# Fitting a minibinder to a bacterial NAD(P)-binding domain

This site asks a binder to do two chemical jobs at once: cover nonpolar and aromatic side chains, and satisfy the charges and backbone groups beside them. The target is a bacterial NAD(P)-binding domain-containing protein, and the binder has 94 residues. All structures and binding effects here are computed, so treat them as plausible estimates rather than measurements.

Target sequence: MKILILGAAGQIAVKLTDLLLEETDINLVLYARHGEQRITRQDHRVNVISGDFLEKEKLILAMKDIDAVYLNDMGNTEAVKIIVEAMQEVGIKRFIGASILGIYDEVVGKFGEWNHAMIGTSPRMQAQKDSAKVVEESNLDYILLRLTWLYNQPKNEAYALSLKGIPFKGAQVTREAVARLIADLLTGKISYDKESLGVYEPGTELFPKPTFY

Starting binder: MKTFAERMKELLDFFIFRGPNPDGEGDSEPFDPEERDEAYEKMEEIVRAEIKAGKNPENPERLLELIELFKANQENPSRHPIMDAMMALVNEAE

This is the structural model for those sequences.
């Protein structure tokens, strides 16, 4: 099994890489801007490629023999369009994308009020909505991960999932937990098909904002 | 025409959605120090213009203090409460 990680120098992507190399036999293509400078891991299962997401021909070459693609950030809609096009041209169906809470106006309660005040009217929020729509309207076997507010806490891998159409509650989640979720999806420990999953840390459903704000 | 709050939020969004910061900022784009420094400068400029015009925000001198404190703590992963306080004052001006 061979996985392409797009945005591989990002924090979730680095934690995911560590999990996959430690716990599986999976081979990795790690793709990032200045990737060869930013990614110093040396492993016979790892191939590092320097590139951005607007270089469609380089993306197509990176997709040789790839079984699934993980995209670490969906903030650039033009990049998402190019990635989806490249995947369709190569014939790769499996896509996992790091999306964001609130793309369906689904965040409720006091946390929802705080979250809207922080990001709800941002142009960057609109780009996240547009990116999700590009993926949802594609022919890909996609999973969108609607991530709540992220923090780091070693040894905390606890996550819970909220389906599309369910009001979303959950003020925070660790990057460690998100990496665990992606590894669980890639290895088939849990299985979803064409689904948008809200991702949060259990026990944070009643928090009015992330504890670190 | 963009309001004071809209202009401020566009600049604060830089620090929420972008940068290599491991503590709650987005992972997508490399941090650009020139854009960061311009964002700080523009925020202060906007607030000073509101003070000169005799307009809100309700506590514009406090907002300037928070911007400087946020800037002074750009390498501090615990600066999130400063962002929250700035955003609260910006939202009060709506």
């Amino acid at each position: 099994m061979k996985i392409l990680i797009l945005g591989a120098a990002g924090q979730i992507a680095v934690k995911l890489t560590d999990l996959l190399l430690e716990e599986t036999d999976i081979n990795l293509v790690l793709y990032a801007r200045h990737g060869e400078q930013r990614i110093t891991r040396q492993d016979h299962r790892v191939n590092v490629i320097s590139g951005d997401f607007l270089e469609k021909e380089k993306l197509i070459l990176a997709m040789k023999d790839i079984d699934a693609v993980y995209l670490n950030d969906m903030g650039n809609t033009e990049a998402v369009k190019i990635i989806v096009e490249a995947m369709q041209e190569v014939g790769i169906k499996r896509f996992i994308g790091a999306s964001i809470l609130g793309i369906y106006d689904e965040v409720v309660g006091k946390f929802g009020e705080w979250n809207h005040a922080m990001i709800g009217t941002s142009p960057r929020m609109q780009a996240q909505k547009d990116s999700a729509k590009v993926v949802e309207e594609s022919n890909l076997d996609y999973i969108l991960l609607r991530l709540t507010w992220l923090y780091n806490q070693p040894k905390n891998e606890a996550y819970a999932l909220s389906l599309k159409g369910i009001p979303f509650k959950g003020a925070q989640v660790t990057r460690e937990a998100v990496a665990r979720l992606i590894a669980d999806l890639l290895t088939g420990k849990i299985s979803y098909d064409k689904e948008s999953l809200g991702v949060y840390e259990p026990g944070t459903e009643l928090f009015p904002k992330p504890t670190f704000y | 025409m963009k309001t004071f709050a809209e202009r401020m939020k566009e600049l604060l969004d830089f620090f929420i959605f972008r940068g290599p910061n491991p503590d709650g900022e987005g992972d997508s784009e490399p941090f650009d120090p020139e854009e960061r420094d311009e964002a700080y400068e523009k925020m202060e400029e906007i607030v000073r213009a509101e003070i000169k015009a005799g307009k809100n925000p309700e506590n514009p001198e406090r907002l300037l203090e928070l911007i400087e404190l946020f800037k002074a703590n750009q390498e501090n992963p615990s600066r999130h409460p400063i962002m929250d306080a700035m955003m609260a004052l910006v939202n009060e001006a709506e």

Each candidate is built on the incumbent, the best design so far, and compared with it.

## Helix 4 and the binding loop

We begin with P22E and M87W. The binder's loop residue P22 has no steady contact, while M87, in helix 4, rests on the target's M118. Under these mutations, the predicted interface becomes much weaker. No reliable pose emerges, so contacts cannot tell us which is responsible.

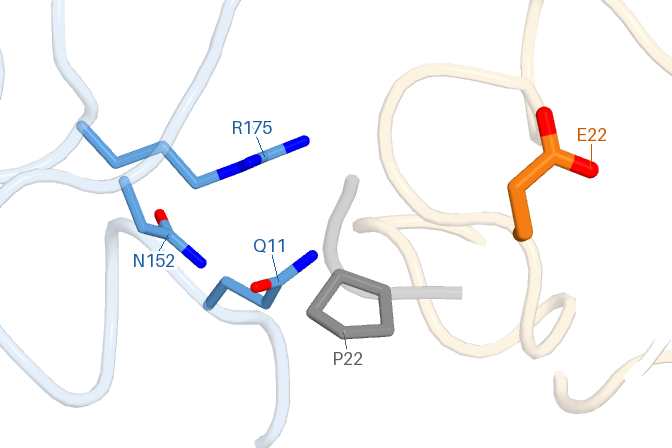
P22E overlaid on the earlier pose near Q11, N152 and R175, with the old side chain gray, the new one orange and target residues blue. Dashes in these pictures mark polar contacts in a single prediction; the text goes by what most predictions agree on, which may be fewer bonds.

Next come G26K and D84K. G26 grazes the target's D73; D84 hydrogen-bonds to its W114 and pairs with its K209. As a result of these changes, predicted affinity falls sharply. The placement is again uncertain, though a lysine facing K209 would plausibly be repelled.

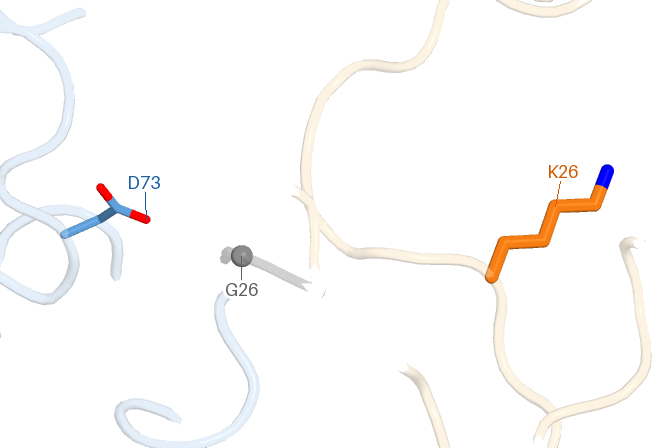
G26K overlaid on the earlier pose beside the target's D73.

F14M and E25P alter a helix 1 residue that brushes the target's R124 and a loop residue that brushes its R175. For this variant, we'd expect stronger binding than the incumbent's, and both mutations carry forward. M14 remains peripheral, but P25 nestles against the target's I100, L101, I119 and W149. A nonpolar ring that also restrains the loop should suit that pocket, although the mutations are not separated.

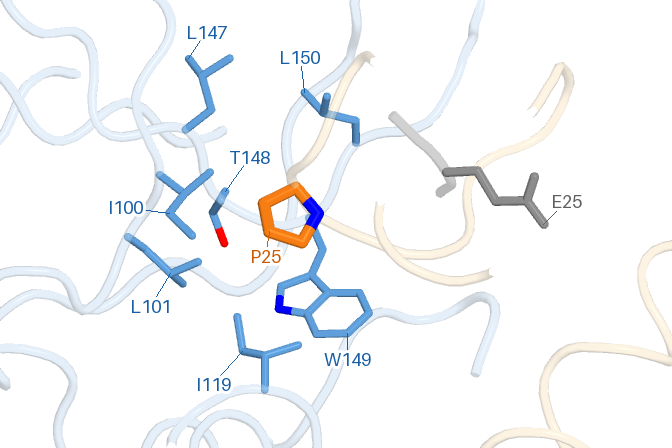
E25P among the target's I100, L101, I119 and W149, with the old binder overlaid on the new pose.

G26Y replaces a glycine now just within reach of the target's L150 and R175. Introduce it and you get a steep decline in predicted binding. The tyrosine lies against the target's Q128 instead; the loop probably needs glycine's small size or backbone freedom here.

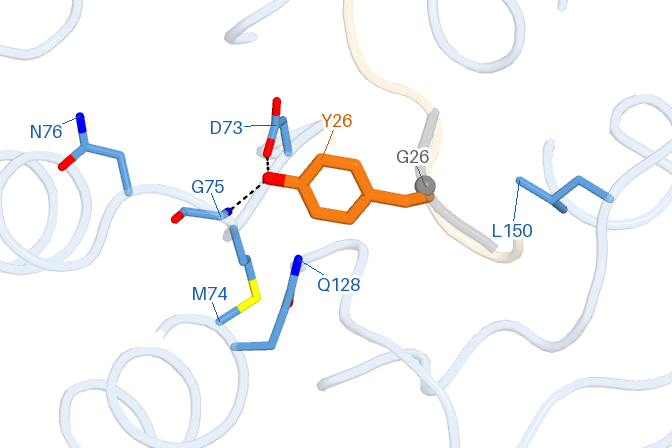
G26Y with the target's D73, Q128 and L150.

## Helix contacts and the loop's acids

F17M comes with E94Y. F17, in helix 1, sits against the target's I100, I119 and R124, while the terminal E94 skims its T121. The pair is expected to weaken binding. M17 keeps I119 and R124 but loses I100, and Y94 finds no lasting partner. A flexible methionine may fill this space less well than a ring.

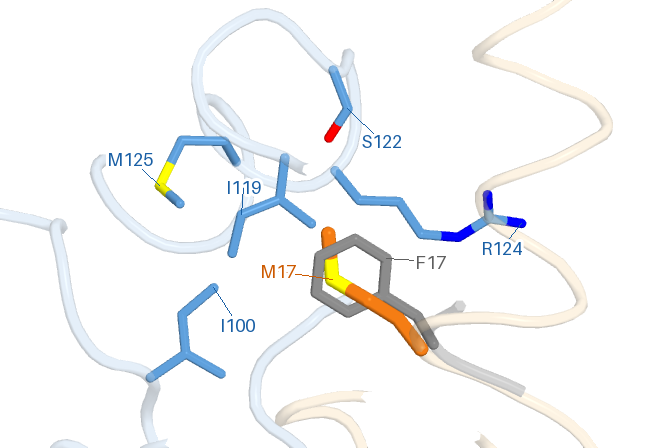
F17M near the target's I100, I119 and R124.

D27Y and D84W replace two aspartates. D27 hydrogen-bonds to the target's N72 and the backbone of Q11 and I12, and pairs with its R175; D84 engages its W114, K209 and Y213. After these mutations, modelled affinity is much lower. Y27 keeps a backbone bond to the target's N72 and leans on D73, while W84 meets its W114 and M118. This packing apparently cannot repay the lost salt bridges and hydrogen bonds.

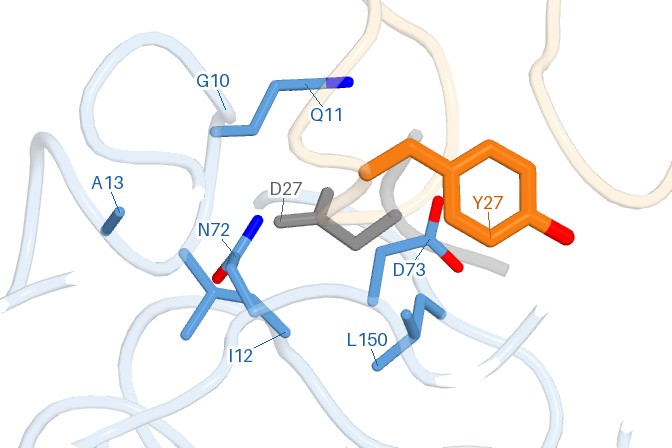
D27Y beside the target's Q11, I12, N72 and D73.

Now consider E29N with N91H. E29 forms salt bridges with the target's R33 and R38, and N91, in helix 4, bonds to its A117 backbone. Under these substitutions, the computed interface is far weaker. H91 preserves that bond, whereas N29 only grazes the target's R38 and D73, making the missing charge the likelier cause.

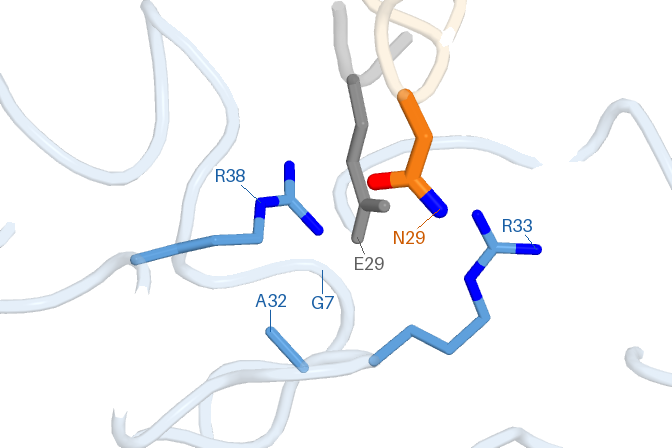
E29N near the target's R33 and R38.

E29L changes that arginine-paired glutamate alone. As a result, predicted affinity drops steeply. Leucine rests on the target's R38 without neutralizing it, and the binder's P25 loses the target's I100 and L101. The carboxylate may therefore help seat the whole loop.

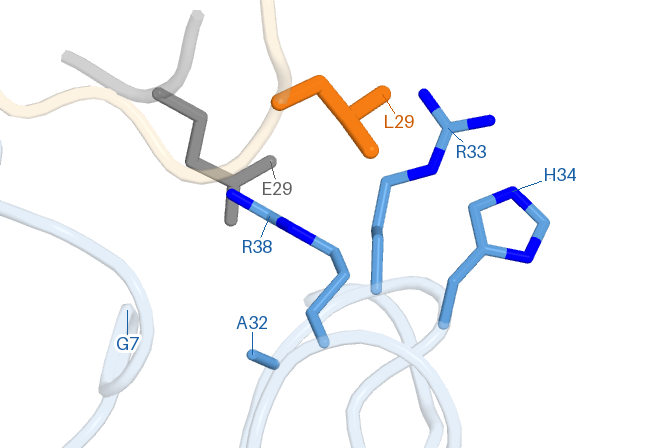
E29L near the target's R33, H34 and R38.

## Helix 1 and the aromatic edge

D13T replaces a helix 1 aspartate that hydrogen-bonds to the target's S122 and lies against its R124. For this variant, we'd expect tighter binding than the incumbent's, so T13 stays. It packs against S122 without the hydrogen bond. Perhaps a neutral side chain is cheaper to shield from water here; the contacts alone do not explain the gain.

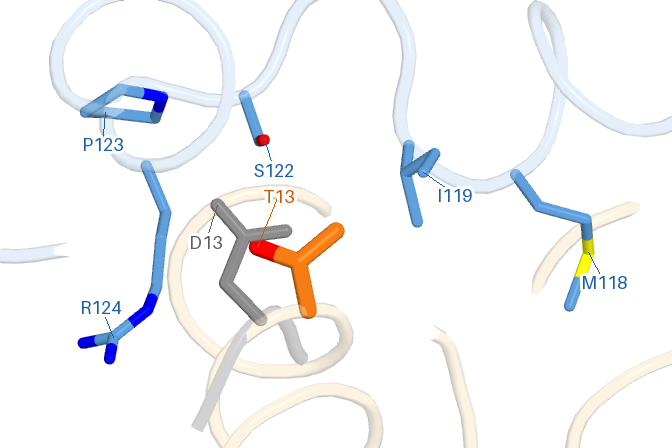
D13T beside the target's I119, S122 and R124.

D23A comes with A88M. D23 bonds through its backbone to the target's Y213, while A88, in helix 4, has no persistent partner. Introduce both and predicted binding improves, giving a new incumbent. A23 keeps the bond and settles against the target's F212 and Y213; the binder's P81 gains Y213 as its H80 loses F212. A methyl plausibly suits these rings better than a carboxylate, though M88, still without steady contact, could contribute indirectly.

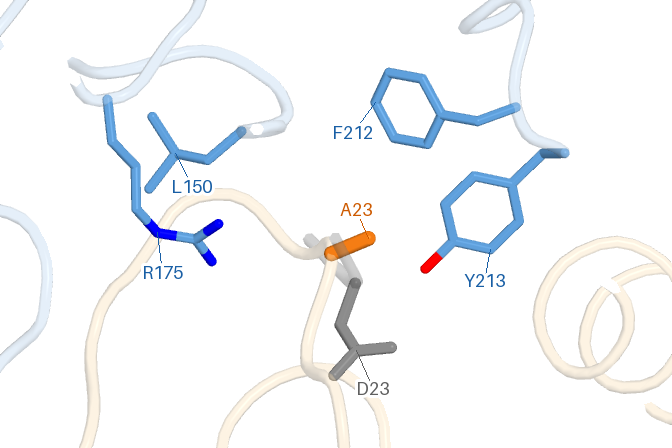
D23A beside the target's F212 and Y213.

M14F and S28D alter a methionine with no steady contact and a serine that hydrogen-bonds to the target's D73. Together they are expected to weaken binding. F14 finds no partner either. D28 pairs with the target's R124 but sits close to D73, and the binder's E29 loses its salt bridge to the target's R33. Repulsion between the aspartates may outweigh the new pairing.

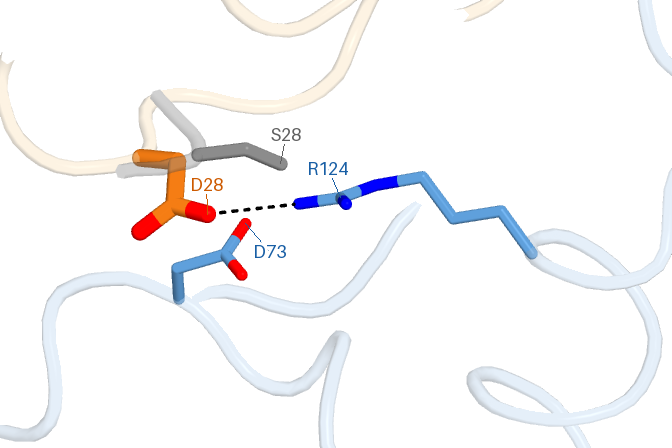
S28D with the target's D73 and R124.

## The nonpolar pocket and its surroundings

R18E accompanies P25Q. R18, in helix 1, has no lasting contact, while P25 fits among the target's I100, L101, I119, T148 and W149. After these mutations, predicted affinity is far lower. E18 pairs with the target's R124 and Q25 bonds to its L147 backbone, but Q25 gives up L101, I119 and T148, and the binder's A23 leaves the target's Y213. The polar gains seem not to cover the lost packing.

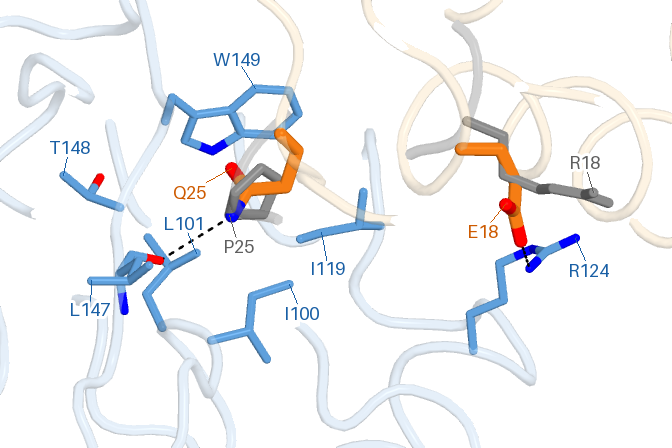
P25Q and R18E with the target's I100, R124, L147 and W149.

K9W and E29I replace a helix 1 lysine that skims the target's T121 and the glutamate paired with its R33 and R38. Under these changes, the predicted interface weakens greatly. No dependable pose results, though the outcome fits the other neutral substitutions at position 29.

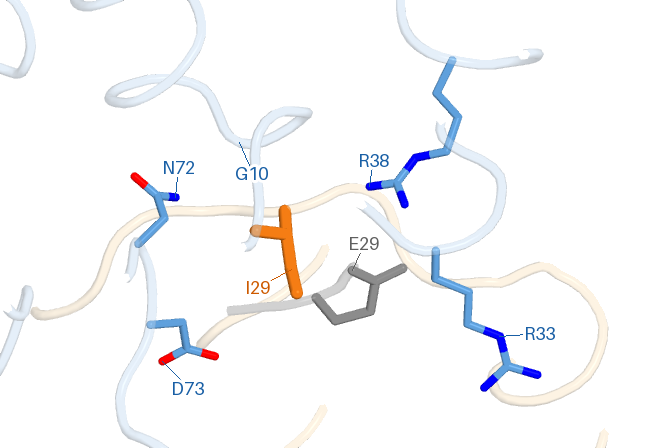
E29I near the target's R33 and R38.

M14F returns with F17A. M14 has no steady partner, whereas F17 lies on the target's I119 and R124. As a result of the pair, computed affinity decreases sharply. Neither new residue holds a contact, and the binder's A23 and P25 each lose some packing. Alanine is probably too short to replace the ring.

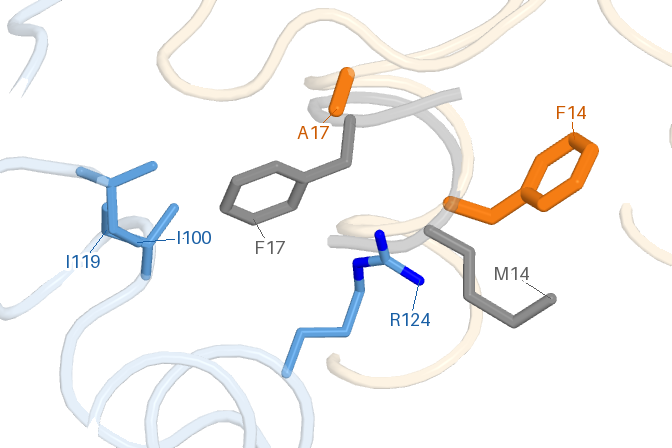
F17A and M14F near the target's I100, I119 and R124.

P25W and S28N change the pocket proline and the serine bonded to the target's D73. For this variant, we'd expect much weaker binding than the incumbent's. W25 keeps the pocket contacts and adds backbone partners, the target's L147 and T148, while N28 still bonds to D73. However, the binder's A23 and G24 lose backbone bonds to the target's Y213 and L150, suggesting that the added bulk displaces the loop.

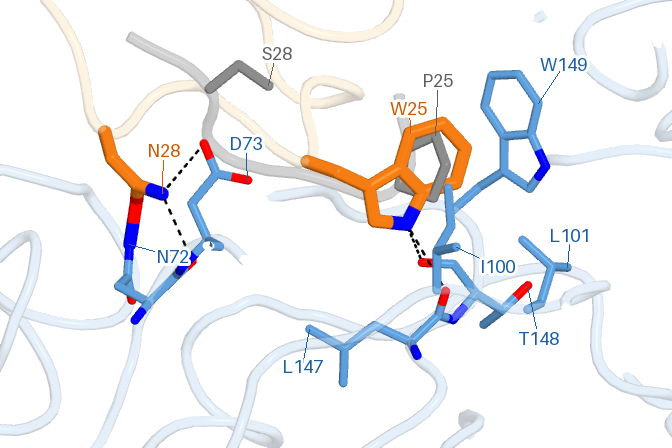
P25W and S28N near the target's D73, I100 and W149, with the old binder overlaid on the new pose.

P25L and E29D alter the same proline and the arginine-paired glutamate. Introduce them and predicted binding declines. D29 keeps its salt bridges and L25 most of the pocket, but the binder's A23 and P81 lose the target's Y213. Preserving charge and nonpolar character may limit the damage without preserving the loop's geometry.

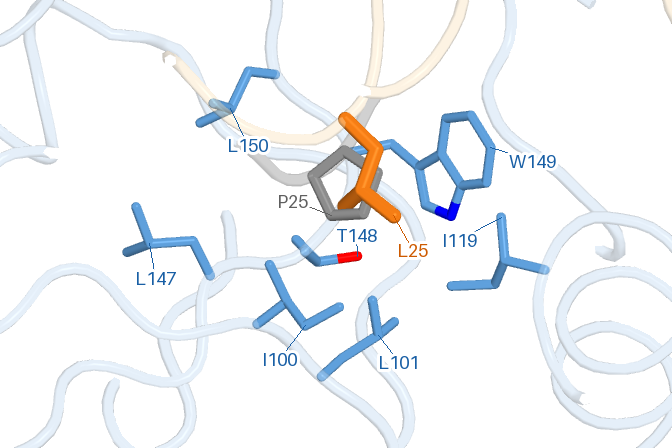
P25L among the target's I100, L101, I119 and W149.

F17L is paired with D27Y. F17 covers the target's I119 and R124, while D27 holds its Q11–I12 backbone and R175. These mutations are expected to weaken binding substantially. L17 retains only R124, Y27 lies on the target's N72 and D73, and the binder's S28 loses its bond to D73. Tyrosine presumably cannot replace a compact carboxylate here.

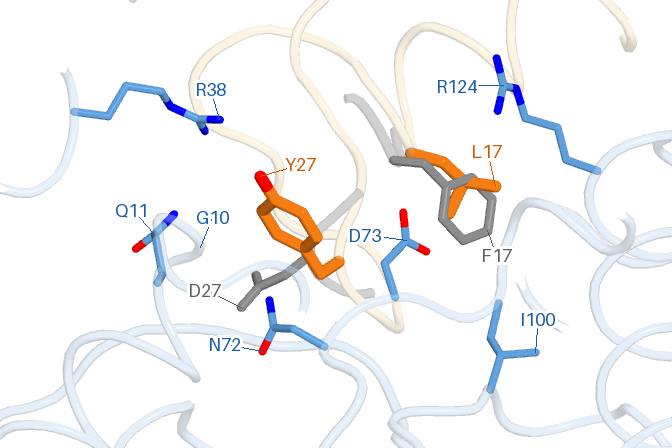
D27Y and F17L with the target's Q11, N72, D73 and R124.

## What the target wants

The best design carries D13T, F14M, D23A, E25P and A88M. It is predicted to bind far better than the starting design, with a confidently modelled interface.

Final binder: MKTFAERMKELLTMFIFRGPNPAGPGDSEPFDPEERDEAYEKMEEIVRAEIKAGKNPENPERLLELIELFKANQENPSRHPIMDAMMMLVNEAE

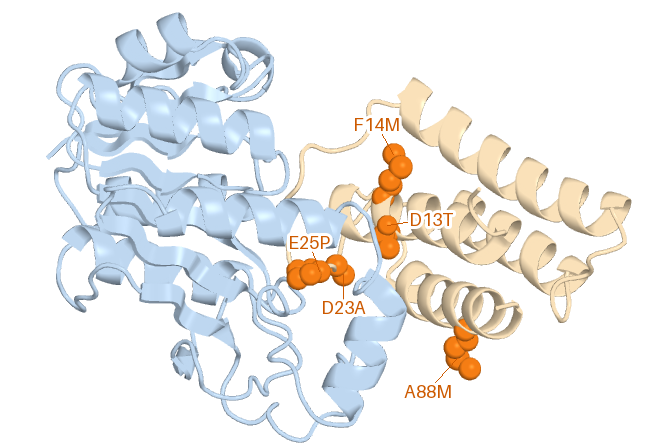
The final complex, with the target pale blue, the binder pale orange and side chains that differ from the start as orange spheres.

The predictions favor a closely fitted loop: alanine at 23 against the target's F212 and Y213, proline at 25 in its nonpolar pocket, and glycine at 26. Polar anchors follow, with D27 at the target's Q11–I12 backbone and R175, S28 at its D73, and E29 at its R33 and R38.

On the helices, they favor threonine at 13, phenylalanine at 17 against the target's I119 and R124, aspartate at 84 for its W114 and K209, and methionine at 87 on its M118. Several of these preferences rest on paired mutations and remain tentative.

They disfavor removing the acids at 27, 29 or 84, placing an acid beside the target's D73, and enlarging positions 25 or 26. New contacts appear to be of little value when they cost the loop its fit.